Designing a nanobody against the HNH endonuclease domain protein of Weissella paramesenteroides

An arginine on a helix near the target's C-terminal end was the most distinctive feature of this site: a long, positively charged side chain flanked by acidic, amide and greasy neighbours, so that a binder had to deal with charge and hydrophobic surface at once. The target was an HNH endonuclease signature motif containing protein from Weissella paramesenteroides, and the sequence used may be only one domain of it. The binder was a nanobody, a single antibody domain whose three loops (CDR1, CDR2 and CDR3) do most of the contacting. Both chains are numbered sequentially from their first residue, not by an antibody scheme.

Target sequence: MREYDRTQQGSLAYNHKMKEVYKDYNANVRDEDSTMFYASRRWRKLANSVRVSKGYVSDVSRKILSDTDTQVDHVVKRSLLPKSEWYDRDNLWLLSRAEHSIKTNVEKKMLRENRVDELKAMNEEDWQRILKNIMKNR

Starting nanobody sequence: QVQLQESGGGLVQPGGSLRLSCIASGRTSLILNMGWFRQVPGKERTFVSGIIVVIDFTYYVNSVKGRFTISRDRAKNTVYLQMNSLKPEDTAVYYCAASLIRSRTEYWGQGTQVTVSS

A model of the two together, with the target as the first chain:
Amino acid sequence: MREYDRTQQGSLAYNHKMKEVYKDYNANVRDEDSTMFYASRRWRKLANSVRVSKGYVSDVSRKILSDTDTQVDHVVKRSLLPKSEWYDRDNLWLLSRAEHSIKTNVEKKMLRENRVDELKAMNEEDWQRILKNIMKNR
Amino acid sequence: QVQLQESGGGLVQPGGSLRLSCIASGRTSLILNMGWFRQVPGKERTFVSGIIVVIDFTYYVNSVKGRFTISRDRAKNTVYLQMNSLKPEDTAVYYCAASLIRSRTEYWGQGTQVTVSS
Repeated sequence: MREYDRTQQGSLAYNHKMKEVYKDYNANVRDEDSTMFYASRRWRKLANSVRVSKGYVSDVSRKILSDTDTQVDHVVKRSLLPKSEWYDRDNLWLLSRAEHSIKTNVEKKMLRENRVDELKAMNEEDWQRILKNIMKNR
Repeated sequence: QVQLQESGGGLVQPGGSLRLSCIASGRTSLILNMGWFRQVPGKERTFVSGIIVVIDFTYYVNSVKGRFTISRDRAKNTVYLQMNSLKPEDTAVYYCAASLIRSRTEYWGQGTQVTVSS
């Protein structure tokens, strides 16, 4: 069983260094690298497999989603992981477009605040609690 | 581990106001959610208001919407509950609660009594 339990071992030096890295990475690499990754045959095949295995059911709302409303998402943001982990099915789940958009906005805010270690530690249950509450009360 | 300490309870007349405070200490960077619950003797603890601290998203049980406001002072690791237009049915012990990243344990304060009576 794969465990996404990441303990916070942050140090001031580590956090400062990661801030500099993410600043440059996001500005210069993310758009091109992300486009190529999500267009790849390997990713599209894996994502379709995830949709089918979950019966097109959202992992947050538990409702059946239309094909155009599904988003196969990385529980821990892909750009924070080494490439060897990008295809790990234990880190993939199924969201609606609305749920995915909210998660992305939370991730962006945490990254702007340099909360990388906390973001990498969040698991599926953590995200379900956040997304369910926002969707229910928006 | 996180410790929570409530304050600000007391006796107030119907229509009055109180502000509750909850100071968090310990591993506060791991806090995902904070909120307020209340309990009347002989009944289960019930949800009042919550805040998702990462994005300051606030939410409320219907019976307090428009009367209660949850807010946070990030610098002081403190969550507030401003309670206006208080009614006798708001009388309860109010508990601050927090949940942490990757933890099923909820952390609770000791509670603070709010009494709304003539």

All structures here were predicted, and each effect came from comparing a model's interface scores between designs; nothing was measured in a laboratory.

The arginine is R129 of the target. Around it on the same helical stretch lay the acids E125 and D126, the amides N133 and N137, and the greasy residues I130 and I134. A second patch was formed by V106, K109 and M110, with E113 close by, and a third by E118, A121 and M122. In the starting design, binder CDR2 covered the greasy residues with I52, V54, I55 and F57, while Y59 hydrogen-bonded to target N133. From CDR3, I101 sat against E118, A121 and M122, and R104 formed a salt bridge with E125. Framework residue R74 paired with E113. This design was the first current lead.

The first variant carried the substitution V54I in CDR2, and it was level with the current lead by the score. V54 had rested against target M110. I54 kept that contact and added M122, while the whole predicted pose shifted. Both side chains are greasy and suit a methionine surface, which probably explains why the exchange made so little difference. The current lead stayed as it was.

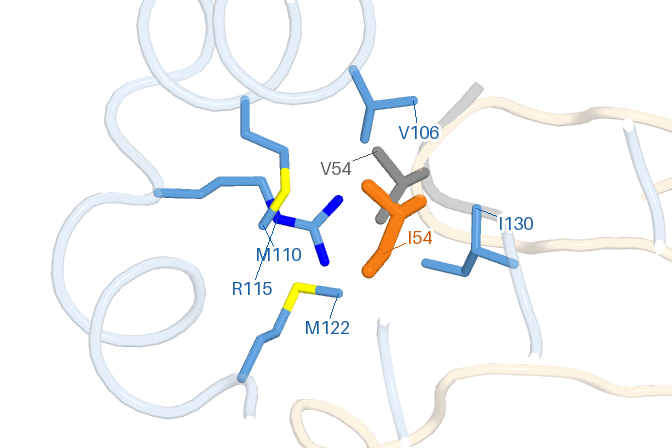
Close-up of V54I, with the old side chain in gray, the new one in orange and target residues V106, M110, R115, M122 and I130 in blue. In every panel, a dashed line is a polar contact in that particular model; the description keeps to bonds found in a majority of the models.

The next variant had S99K in CDR3 and was superior by the score, so it became the current lead. S99 had made only slight contact with target R129. K99 lay along that arginine much more fully, although this brought two positive charges near each other, and the pose shifted again. The longer side chain's extra contact may have outweighed the repulsion, but the contacts alone do not settle the matter.

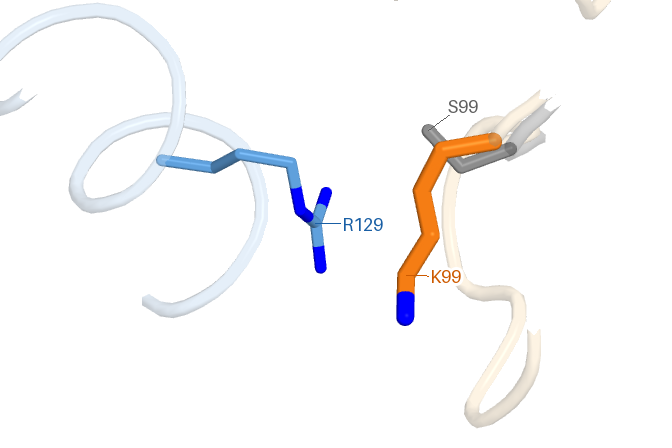
Close-up of S99K, with target residue R129 drawn.

At position 57 in CDR2, the substitution F57Y was tried, and the variant was far inferior by the score. F57 had pressed its ring against I134 and N137 of the target. With Y57 the model found no placement it could trust, so no new contacts can be read. The change adds only a hydroxyl to the ring, and that polar group may have been unwelcome beside I134. The current lead kept F57.

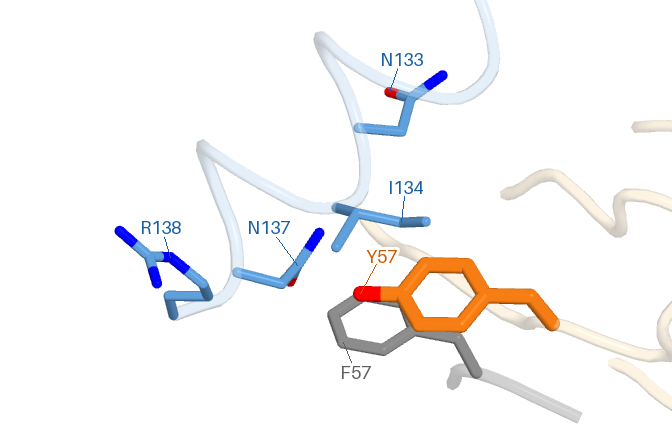
Close-up of F57Y, with target residues N133, I134, N137 and R138 drawn.

S103L, in CDR3, gave a variant that was also far inferior by the score. S103 had only grazed target R129, so little direct contact was at stake. The leucine variant again had no reliable predicted placement. A bulkier, greasy side chain may have been a poor match for a spot near a charged arginine, but the missing pose leaves that open. S103 was retained.

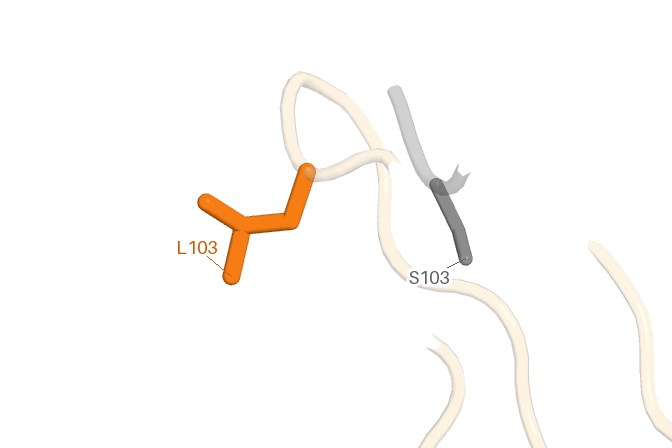
Close-up of S103L, where no target residue is close enough to be drawn.

The substitution N33E, in CDR1, produced a variant that was superior by the score and took over as the current lead. N33 had touched target R129 without pairing with it. E33 formed a salt bridge with R129 and a hydrogen bond to N133. Elsewhere, the binder's own E106 gained a salt bridge with R129, and K99 no longer sat uncomfortably close to that arginine. Placing a negative charge opposite a positive one is the likely reason for the gain.

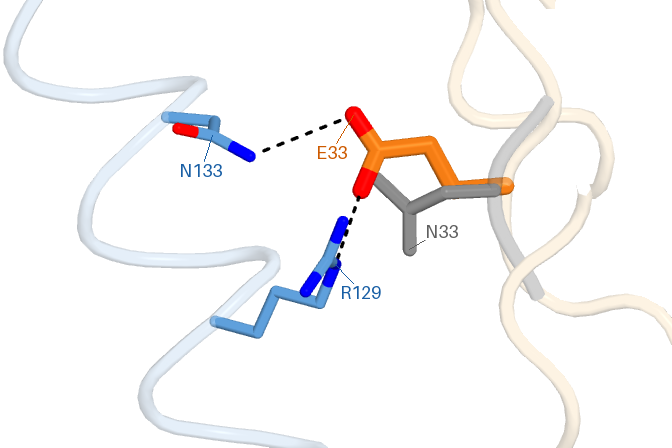
Close-up of N33E, with target residues R129 and N133 drawn.

F57N returned to the same CDR2 position, and this variant was far inferior by the score. In the current lead, F57 covered I134, N137 and R138 of the target. N57 was left with only faint contact to N133, I134 and N137. Further off, Y59 lost its hydrogen bond to N133, E106 lost its salt bridge with R129, K99 again crowded R129, and R74 came near the positively charged R115. A small polar side chain probably could not replace the ring's greasy surface. The current lead was unchanged.

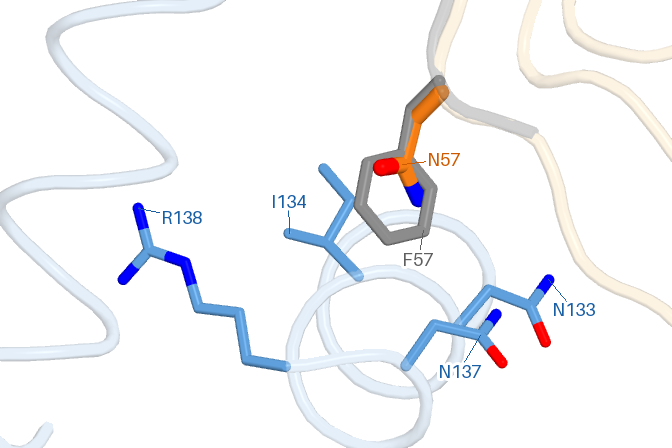
Close-up of F57N, with target residues N133, I134, N137 and R138 drawn.

The variant with R102K, in CDR3, was on a par with the current lead by the score. The R102 side chain had hydrogen-bonded to the backbone of target A121 and rested against A121 and N123, while the residue's own backbone hydrogen-bonded to D126. K102 kept the A121 contact and the backbone bond to D126, but lost the side-chain hydrogen bond and the N123 contact, and the pose shifted. The contacts that survived may have been enough to hold the score steady. R102 was kept.

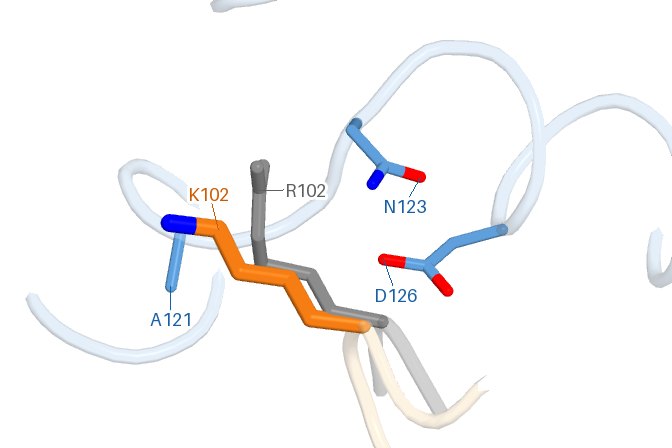
Close-up of R102K, the old binder laid onto the new pose, with target residues A121, N123 and D126 drawn.

L30T, in CDR1, made a variant that scored about the same as the current lead. L30 had brushed against target E118, and T30 made no lasting contact with the target at all. A position this marginal to the interface would be expected to tolerate such a change. The current lead carried on with L30.

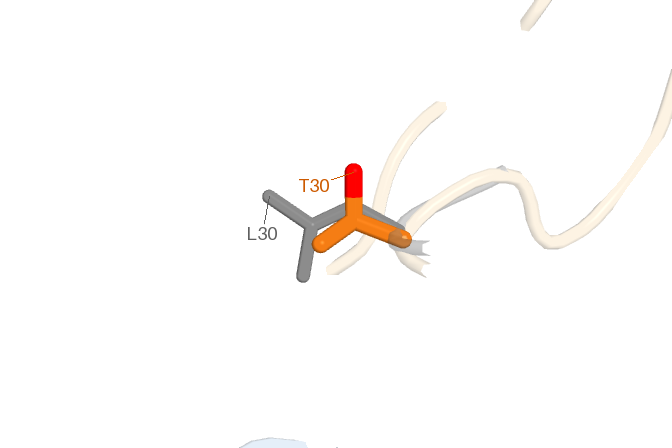
Close-up of L30T, the old binder laid onto the new pose, where no target residue is close enough to be drawn.

With E33R, the CDR1 position facing R129 was changed again, and the variant was far inferior by the score. E33 had held a salt bridge with R129 and a hydrogen bond to N133. For R33 the model gave no dependable placement. The substitution swapped an attractive charge for one that would repel R129, which probably accounts for the drop. E33 remained in the current lead.

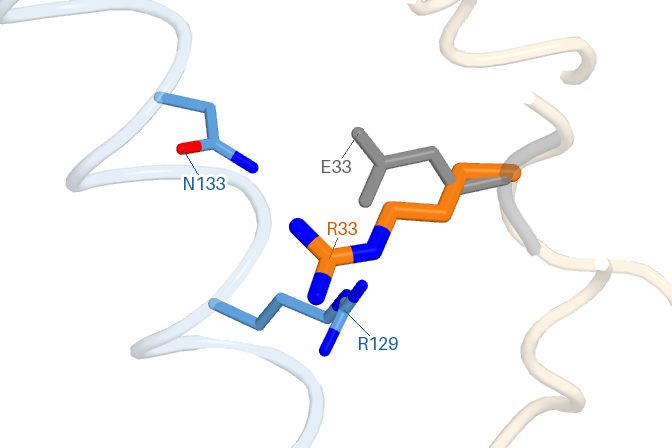
Close-up of E33R, the variant laid onto the earlier design's pose, with target residues R129 and N133 drawn.

R104E, in CDR3, left the variant roughly equal to the current lead by the score. The starting design had paired R104 with target E125, but in the current lead that residue held no lasting contact, and neither did E104. The one recorded change was elsewhere, where R74 came close to the like-charged R115. With no contact to lose at the position, a flat result was unsurprising. The current lead kept R104.

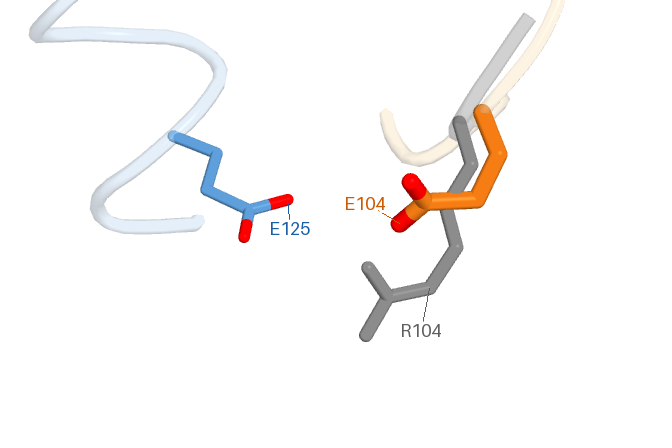
Close-up of R104E, with target residue E125 drawn.

Two substitutions came together in the following variant, I55V in CDR2 and E106D in CDR3, and the pair was superior by the score, becoming the current lead. I55 had touched V106 and K109 of the target, while V55 touched only V106. D106 preserved the salt bridge that E106 had made with R129, and R102 lost its contact with A121. On paper these contacts were slightly fewer, so they do not explain the improvement, and neither substitution can be credited separately.

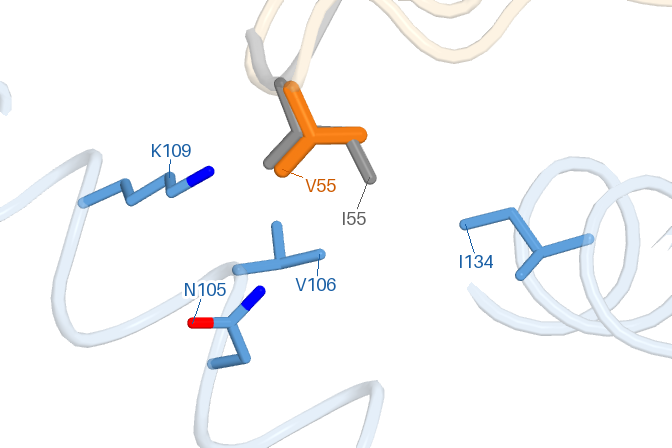
Close-up of I55V, with target residues N105, V106, K109 and I134 drawn.

L32Y, in CDR1, yielded a variant that was far inferior by the score. L32 had nestled against M122 and D126. Y32 turned to R129 and I130 instead, with a hydrogen bond to R129. Meanwhile E33 lost its salt bridge with R129, and K99 lost both its salt bridge with D126 and its contact with R129. New contacts did appear: D56 paired with K109 and R102 touched A121, though R72 also came near the like-charged K109. The larger, polar ring seems to have gained its own contacts at the expense of the charge pairs beside it. L32 stayed in the current lead.

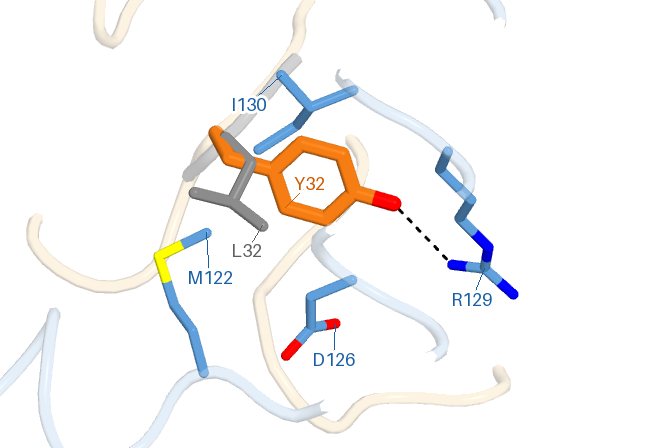
Close-up of L32Y, with target residues M122, D126, R129 and I130 drawn.

The variant carrying F57W was inferior by the score, though not drastically so. F57 had rested against I134, N137 and R138, and W57 touched the same three residues. The listed contacts therefore do not explain the loss. The current lead still had F57.

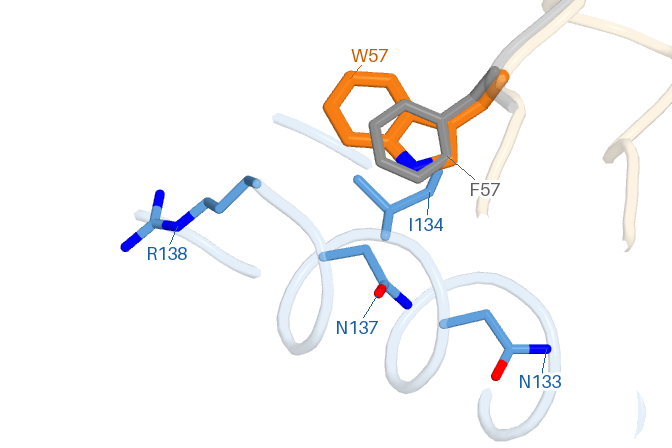
Close-up of F57W, with target residues N133, I134, N137 and R138 drawn.

I101R, in CDR3, gave a variant that was far inferior by the score. I101 had sat among E118, A121 and M122 of the target. R101 had no trustworthy predicted placement. Although E118 could in principle attract an arginine, putting a long charged side chain in place of a compact greasy one probably cost more against A121 and M122. I101 was retained.

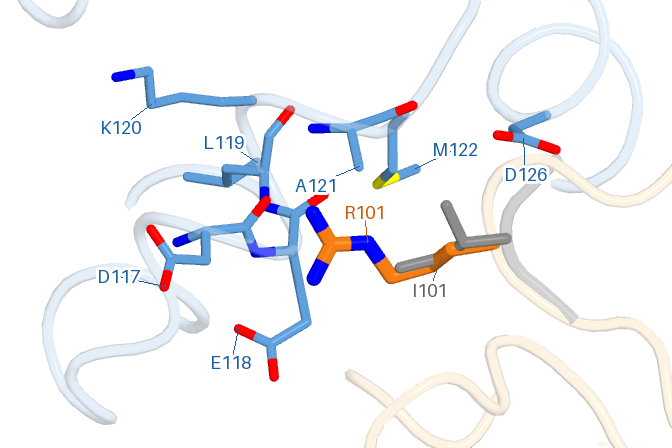
Close-up of I101R, the variant laid onto the earlier design's pose, with target residues D117, E118, L119, K120, A121, M122 and D126 drawn.

Another paired variant combined I52V in CDR2 with K99Y in CDR3, and it was neither superior nor inferior by the score. V52 kept the contacts of I52 with I130 and I134. K99 had formed a salt bridge with D126 while lying against R129; Y99 hydrogen-bonded to D126 and touched both residues. R102 also gained contact with N123. The two positions largely kept their roles, which fits the flat result, though opposing effects could have cancelled out. The current lead was not replaced.

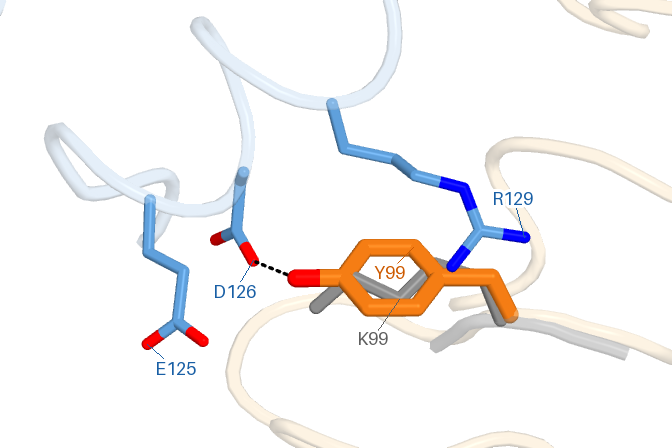
Close-up of K99Y, with target residues E125, D126 and R129 drawn.

K99R came next, and the variant was inferior by the score. K99 had paired with D126 and rested against R129. R99 still lay against R129 but lost the D126 salt bridge, leaving two arginines close together. The binder's D106 also lost its salt bridge with R129. The poorer charge balance around R129 probably contributed to the decline, and K99 was kept.

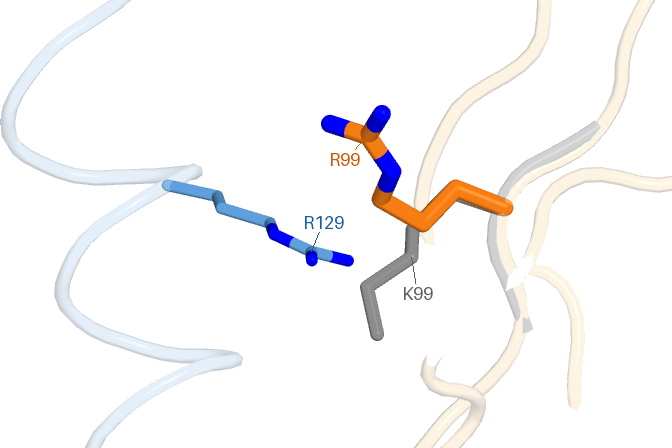
Close-up of K99R, the old binder laid onto the new pose, with target residue R129 drawn.

The overall best was therefore the design carrying S99K, N33E, I55V and E106D, far superior to the starting nanobody by the score.

Final nanobody sequence: QVQLQESGGGLVQPGGSLRLSCIASGRTSLILEMGWFRQVPGKERTFVSGIIVVVDFTYYVNSVKGRFTISRDRAKNTVYLQMNSLKPEDTAVYYCAAKLIRSRTDYWGQGTQVTVSS

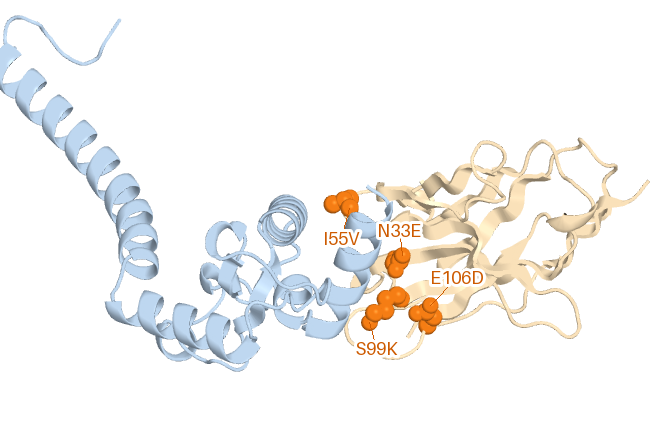
The whole final complex, with the target in pale blue, the binder in pale orange and the side chains that differ from the start as orange spheres.

What this target wanted from a binder, as far as the predictions showed, was opposite charge around R129 and compact greasy side chains around it. At position 33 they favored an acid, which paired with R129, and strongly disfavored an arginine. An acid at 106 also paired with R129, but whether aspartate was preferable to glutamate stayed unresolved, because that substitution came with I55V. At position 99, lysine was favored over serine and arginine; in the final model it paired with D126. Tyrosine there looked tolerable, though it was tried only together with I52V.

For the greasy surface, the predictions favored phenylalanine at 57 over tyrosine, asparagine and tryptophan, leucine at 32 over tyrosine, and isoleucine at 101 over arginine. Valine and isoleucine seemed interchangeable at 54, and possibly at 52. Positions 30, 102 and 104 tolerated the single changes tried, though the final model again showed R104 paired with E125, so its value there remained uncertain. Y59, bonded to N133, and R74, paired with E113, were never varied. The clearest things to avoid were added positive charge facing R129, polar replacements in the greasy contacts, and leucine at 103.